# Interface substitutions in a nanobody designed against a DUF6916 protein

The target is a DUF6916 domain-containing protein from Gammaproteobacteria.

Target sequence: MDSYNFRNLTSIIGEKITVTDKQGNQVQLTLSSVTKNKIDGEQWEAFTASYIGSDGFHIPQGTYSFKHELFGEKQLFLVPNSQTSYETVVTRERANLAEA

Starting nanobody, numbered sequentially like the target: QVQLQESGGGLVQAGGSLRLSCAVSGIPAGTYTMYWYRQAPGKQRELVAIINKRNVTVYADSAKGRFTISRDNTKNTVYLQMDNLKPEDTAVYYCNAFRRLVDYWGQGTQVTVSS

The two are predicted to dock like this:
């Protein structure tokens, strides 16, 4: 079971997530929303998490370490949507169908 | 000791309304996320509504526009208002509090919607 999932992320909407690049530079993003994507269903887990940063930095597209007490550490591909907004998309096949 | 106690279930005609309550003891109000789940016979348990510690709410598509989750911190109680009920809403409804990486579950309350 992957703790970076739709249900768990809804519990921390409004909280800060630490994002670290390969050089060890860190910024904090605020998780602003989590939305299920159209393919989400019995076979696939699919959702988009939206994040807001600040005017003081901009994160280029790429893969970064996301850390929060809830899910530990997860490597995620981050896409900027604006100077201060970002998203990650998860699409993965569900293990052992009907797993809750 | 943490306890979650659901109430407010019962039999209701289609188009009617019910208000479910989840009374919480053993954890402080405002410190946990509450989930409502439901499970119909022969089906998988499904998430219906969420209210987190910051009062952000999220609804399943099947619940949007008909169900409202809310919280009363003075009573340490979370509610699920269910309006315009349909026979497909028939299920056992469970509340689930999530705090400090621990889940707490209620016993469930039956909701039956007759056509």
């Amino acid at each position: 079971m992957d703790s970076y999932n739709f249900r768990n992320l809804t519990s921390i909407i409004g909280e800060k997530i630490t994002v670290t690049d390969k050089q060890g530079n860190q910024v904090q993003l605020t998780l602003s929303s989590v939305t299920k994507n159209k393919i989400d269903g019995e076979q696939w887990e699919a959702f988009t998490a939206s994040y807001i940063g600040s005017d003081g930095f901009h994160i280029p597209q790429g893969t970064y370490s996301f850390k929060h007490e809830l899910f530990g550490e997860k490597q995620l591909f981050l896409v900027p949507n604006s100077q201060t907004s970002y998203e990650t998309v998860v699409t993965r096949e569900r293990a052992n169908l009907a797993e809750a | 000791q943490v306890q979650l106690q659901e109430s407010g279930g019962g039999l209701v005609q289609a188009g009617g309304s019910l208000r479910l309550s989840c009374a919480v003891s053993g954890i402080p109000a405002g410190t946990y996320t509450m989930y409502w789940y439901r499970q119909a016979p022969g089906k998988q348990r499904e998430l219906v509504a969420i209210i987190n510690k910051r009062n952000v709410t999220v609804y399943a598509d099947s619940a949007k526009g008909r169900f409202t989750i809310s919280r009363d911190n003075t009573k340490n109680t979370v509610y699920l208002q269910m309006d315009n009920l349909k026979p497909e809403d028939t299920a056992v409804y469970y509340c689930n509090a999530f705090r400090r990486l621990v889940d707490y579950w209620g016993q469930g309350t039956q909701v039956t919607v007759s056509s």

All structures and binding effects described here are computed, and none is measured.

## 1. R54D+L101M

R54D+L101M is examined first, and predicted binding worsens sharply. In the starting design, the initial reference, R54 in CDR2 lies against the target's G14 and E15, and L101 in CDR3 against its L70. The variant cannot be placed reliably on the target. Aspartate may repel E15, although the pairing prevents assigning blame.

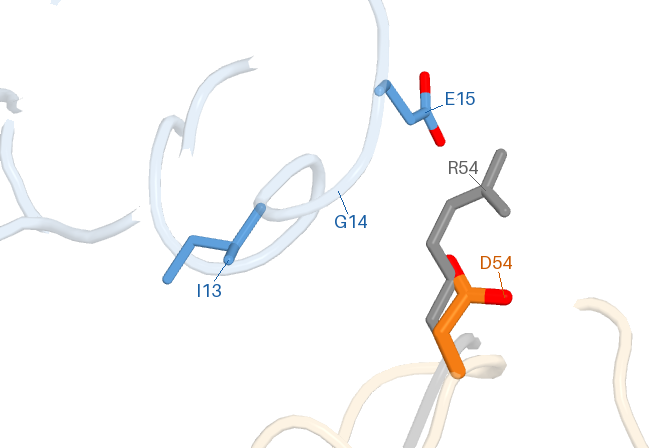
R54D overlaid on the reference pose near target I13, G14 and E15, with the old side chain gray, the new one orange and target residues blue. The close-ups each come from a single predicted structure, whose polar contacts are dashed; only those that persist from model to model count as bonds in the text.

## 2. T33E+L101W

T33E+L101W greatly impairs predicted binding. T33 in CDR1 normally rests on target S11, and L101 on target L70, but no dependable complex emerges after the swaps. A charge beside the target's helix could be responsible, as could a bulky indole replacing leucine.

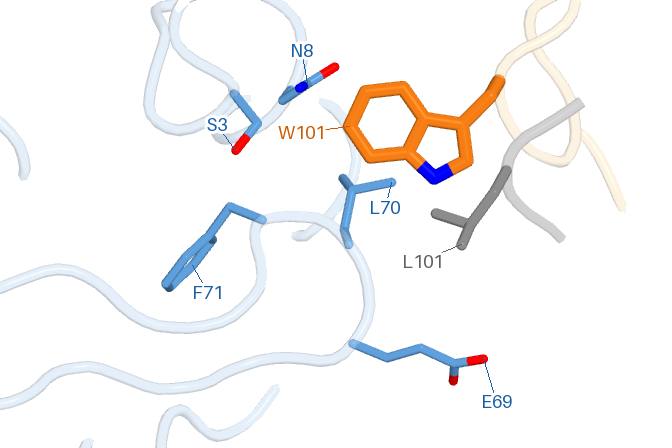
L101W with target N8, E69, L70 and F71.

## 3. T33K+N96R

According to the model, T33K+N96R likely diminishes binding severely. The reference uses T33 to touch target S11 and N96, in CDR3, to hydrogen-bond with target R7. The variant's placement is uncertain. Both new side chains are long and positive, plausibly a poor match for a surface that already presents an arginine.

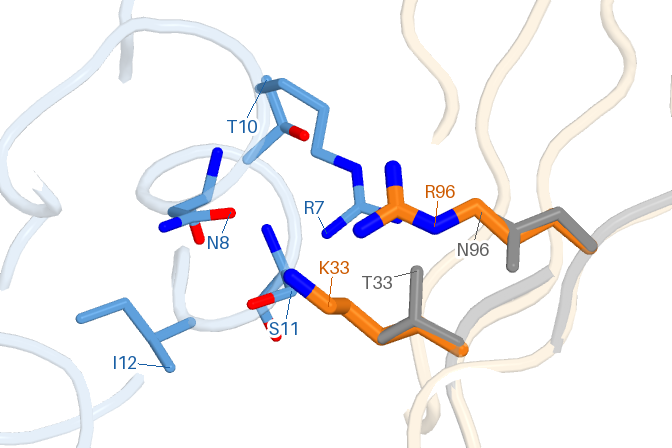
T33K+N96R overlaid on the reference pose near target R7, T10 and S11.

## 4. R54T+F98W

For R54T+F98W, the predicted consequence is much weaker binding. R54 covers target G14 and E15, while F98 in CDR3 spans target S11 and L70. No credible binding mode remains. Threonine gives up arginine's reach and charge, and tryptophan may overfill the space occupied by phenylalanine.

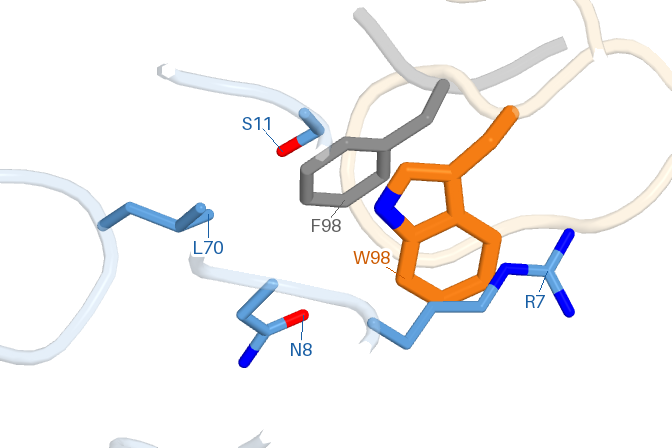
F98W with target R7, N8, S11 and L70.

## 5. N96D+F98I

N96D+F98I substantially weakens modelled binding. It alters both the binder's hydrogen bond from N96 to target R7 and its ring contact with target S11 and L70, leaving the orientation unresolved. Aspartate might be expected to suit an arginine, but any such benefit fails to offset the pair's cost.

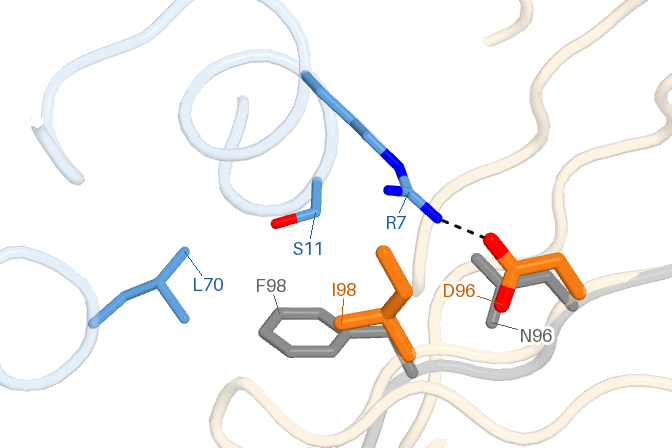
N96D+F98I with target R7, S11 and L70.

## 6. T33I+I50Q

The model suggests that T33I+I50Q reduces binding heavily. T33 and the CDR2 residue I50 sit on neighbouring target helix residues, S11 and T10 respectively. The variant yields no trustworthy pose, perhaps because isoleucine is bulkier than threonine and glutamine reaches further than isoleucine.

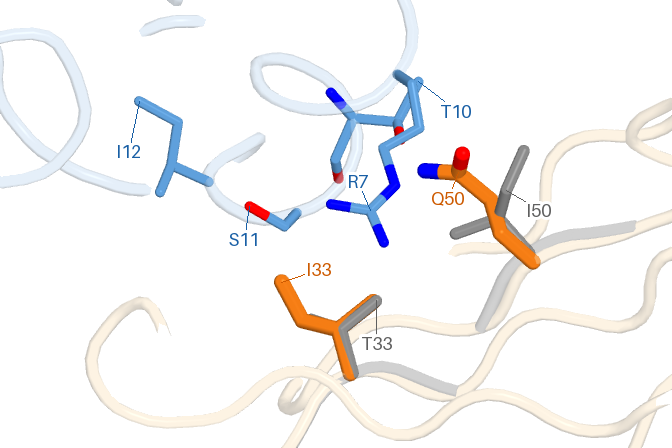
T33I+I50Q overlaid on the reference pose near target R7, T10 and S11.

## 7. Y35K+F98I

With Y35K+F98I, predicted binding falls steeply. Y35 in CDR1 leans on target R7 and hydrogen-bonds to its backbone, and F98 meets target S11 and L70. Without these two rings the complex is poorly defined. Lost aromatic packing and repulsion between lysine and R7 are both plausible causes.

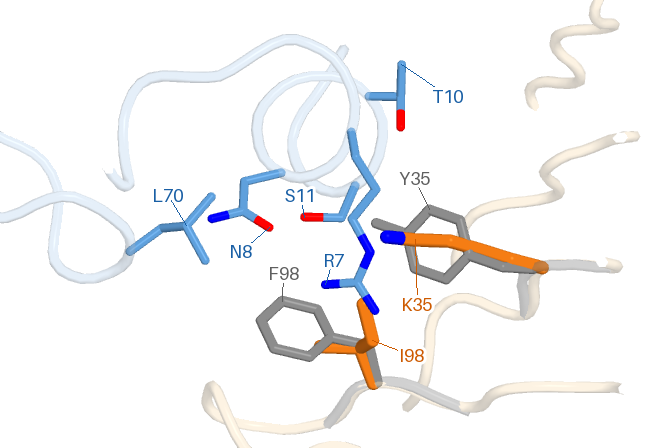
Y35K+F98I overlaid on the reference pose near target R7, S11 and L70.

## 8. I50T+V56M

I50T+V56M improves predicted binding. Both CDR2 positions keep their partners, with T50 against target T10 and M56 against target I13. The smaller, more polar threonine may suit T10, while methionine offers more nonpolar surface to I13, but their contributions cannot be separated. This design becomes the reference.

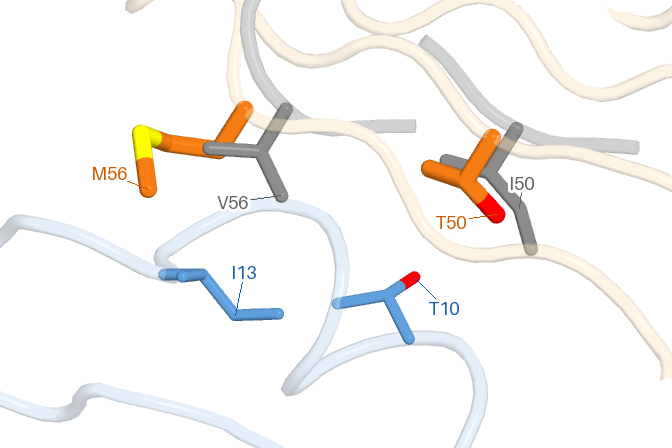
I50T+V56M with target T10 and I13.

## 9. K53I+V58I

By the model's account, K53I+V58I likely makes binding far weaker. In the new reference, K53 in CDR2 only grazes target E15, with which it formed a salt bridge in the starting design, and V58 rests on target T10. The variant has no reliable placement. Lysine's charge may matter even at a distance, or isoleucine may crowd position 58.

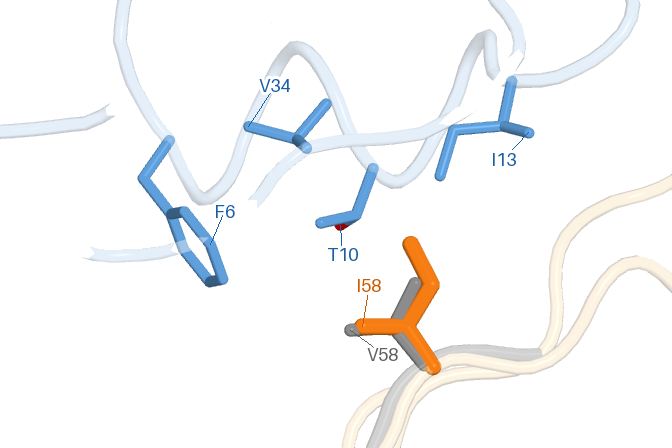
V58I overlaid on the reference pose near target F6, T10 and I13.

## 10. L101I+D103A

The computed consequence of L101I+D103A is a large loss of binding. L101 contacts target L70, and D103 in CDR3 forms a salt bridge with target R7. The model cannot settle on a complex after the swaps. Removing the arginine's charged partner is the more obvious explanation, though isoleucine's different branching could contribute.

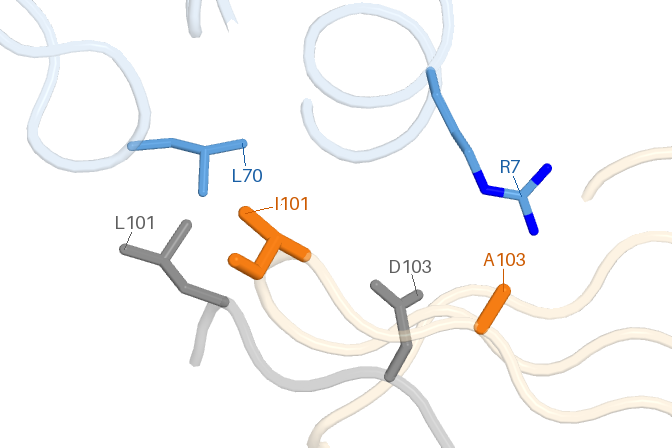
L101I+D103A with target R7 and L70.

## 11. K53S+V58I

K53S+V58I strongly impairs modelled binding. The binder's light touch on target E15 and its packing on target T10 again give way to an uncertain pose. Serine fares no better than isoleucine at 53, but both designs include V58I, so a need for lysine remains unproven.

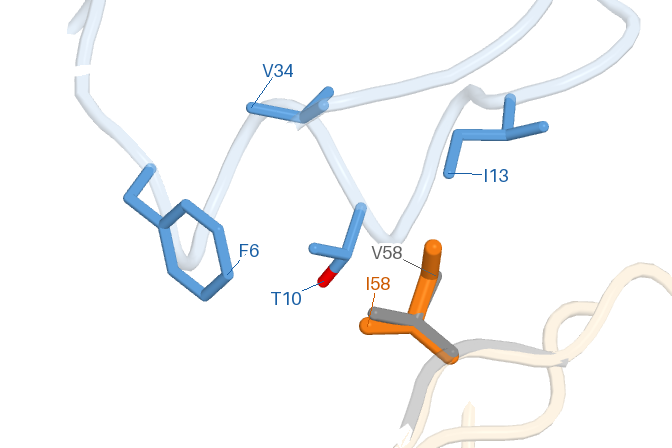
V58I with target F6, T10 and I13.

## 12. Y35F+M56I

The model indicates that Y35F+M56I likely enhances binding. F35 still lies against target R7 but loses the hydrogen bond to its backbone, and the binder's F98 also loses a contact with R7. I56 retains the contact with target I13. The ring at 35 thus appears sufficient without its hydroxyl, and a less flexible side chain may suit 56, though the contacts do not explain the gain. This design becomes the reference, carrying T50, F35 and I56.

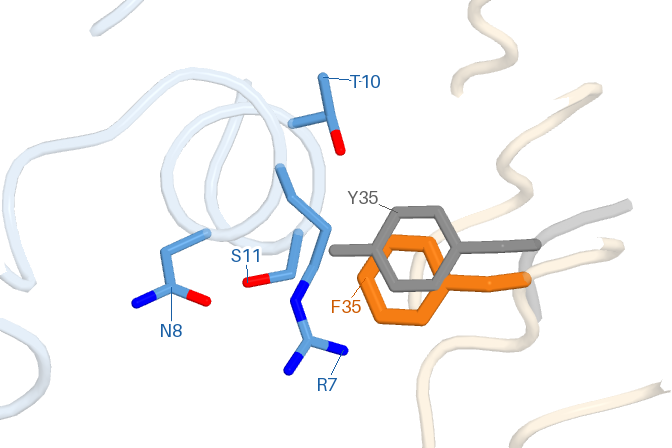
Y35F with target R7, N8, T10 and S11.

## 13. F35W+V58N

Under F35W+V58N, predicted binding worsens greatly. The reference sets F35 against target R7 and V58 against target F6 and T10, whereas the variant finds no convincing arrangement. Tryptophan may be too large beside the helix, and polar asparagine may be a poor neighbour for F6.

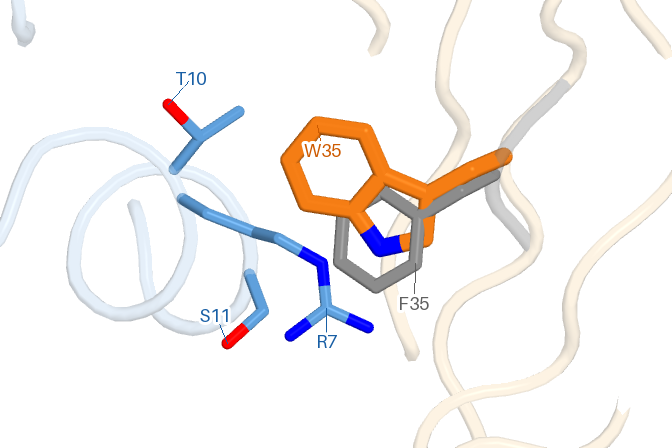
F35W with target R7, T10 and S11.

## 14. R54S+V58I

R54S+V58I impairs predicted binding. R54 covers target G14 and forms a salt bridge with E15 in the reference, while S54 merely brushes target I13. I58 keeps target T10 but loses F6. Elsewhere in the binder, framework residue L47 leaves target F6 and R7, and T50 loses the hydrogen bond it makes to target T10 in the reference. A new contact between F98 and target N8 apparently does not compensate.

Because this design retains a pose despite V58I, the collapse in designs 9 and 11 may owe more to losing K53, although the backgrounds differ.

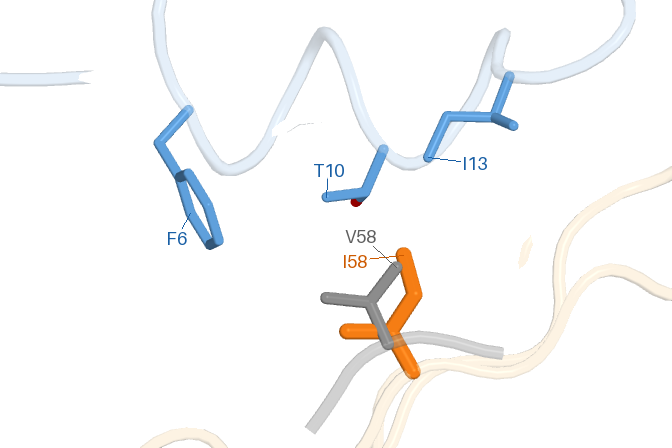
V58I with target F6, T10 and I13.

## 15. I56L+L101Y

In the model, I56L+L101Y likely diminishes binding by a wide margin. L56 still meets target I13, and Y101 keeps target L70 while adding packing and a hydrogen bond with E69. These contacts do not account for the decline, and they show that an added hydrogen bond need not signal a better design.

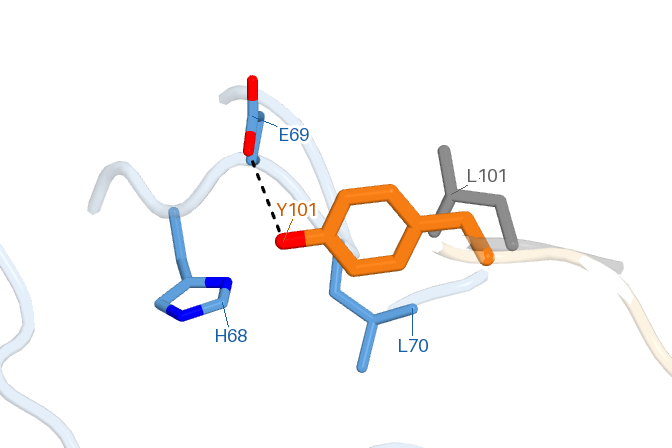
L101Y with target H68, E69 and L70.

## 16. T50V+L101M

With T50V+L101M, predicted binding holds about level. V50 touches target T10 without threonine's hydrogen bond, and M101 extends from target L70 to E69. The binder's F98 regains target R7, while L47 loses R7 and V58 loses target F6. Either both swaps are tolerated or their effects cancel, and the reference is unchanged. The tolerance of methionine here points toward R54D as the main liability in design 1.

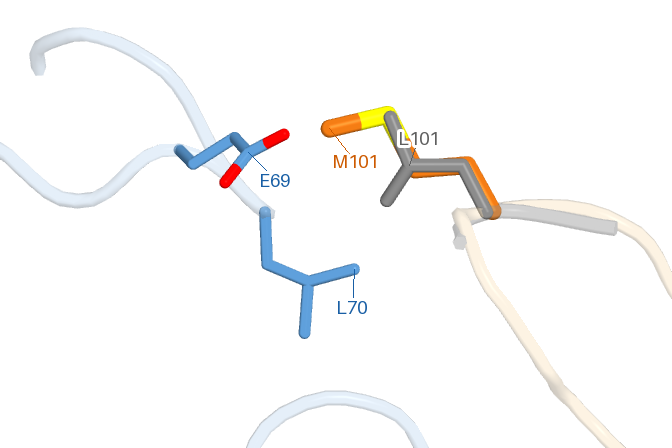
L101M with target E69 and L70.

## 17. F35Y+T50I

F35Y+T50I lowers modelled binding drastically. Y35 recovers its hydrogen bond to the backbone of target R7, while I50 touches target T10 but cannot hydrogen-bond to it. The binder's F98 gains target R7 and N8, but L47 loses target F6 and R7, and V58 loses F6. Since design 16 tolerates losing the hydroxyl at 50, added bulk at one or both positions may be shifting the binder on the helix.

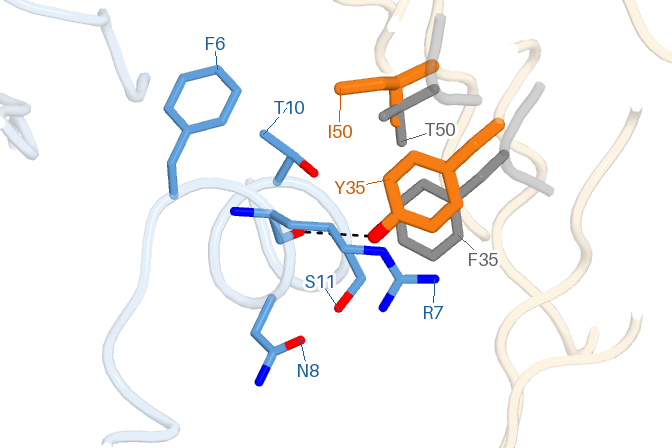
F35Y+T50I with target F6, R7, T10 and S11.

## What the predictions favor

The best design overall is design 12, which differs from the start by Y35F+I50T+V56I and is predicted to bind far better, with a confidently modelled interface.

Final sequence: QVQLQESGGGLVQAGGSLRLSCAVSGIPAGTYTMFWYRQAPGKQRELVATINKRNITVYADSAKGRFTISRDNTKNTVYLQMDNLKPEDTAVYYCNAFRRLVDYWGQGTQVTVSS

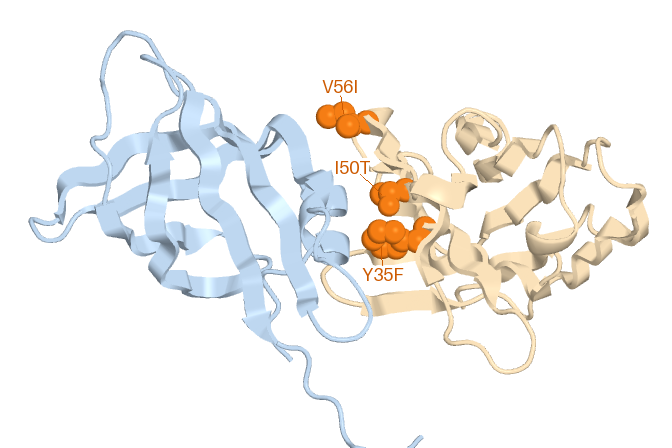
The final complex, with the target pale blue, the binder pale orange and the side chains that differ from the start as orange spheres.

The predictions favor a close fit around the target's short helix. Target R7 is met by a phenylalanine ring at binder position 35, a hydrogen bond from N96 and a salt bridge from D103. Target F6 and T10 suit compact side chains, with the binder's L47 and V58 against F6, and V58 and a threonine, or possibly valine, at 50 against T10. Target S11 is covered by the binder's T33, F98 and N52. The last of these, never varied, hydrogen-bonds to the backbone of target T10 and I13.

Beyond the helix, target I13 favors a nonpolar partner at 56, with isoleucine in the best design, and target E15 favors positive charge from K53 and R54. Target L70 is served by F98 and a leucine, or possibly methionine, at 101.

The predictions disfavor designs that remove those complementary charges, add charge at 33, 35 or 96, or introduce larger rings at 35, 98 or 101. Because every swap is tested with a partner, these preferences for individual positions remain inferences.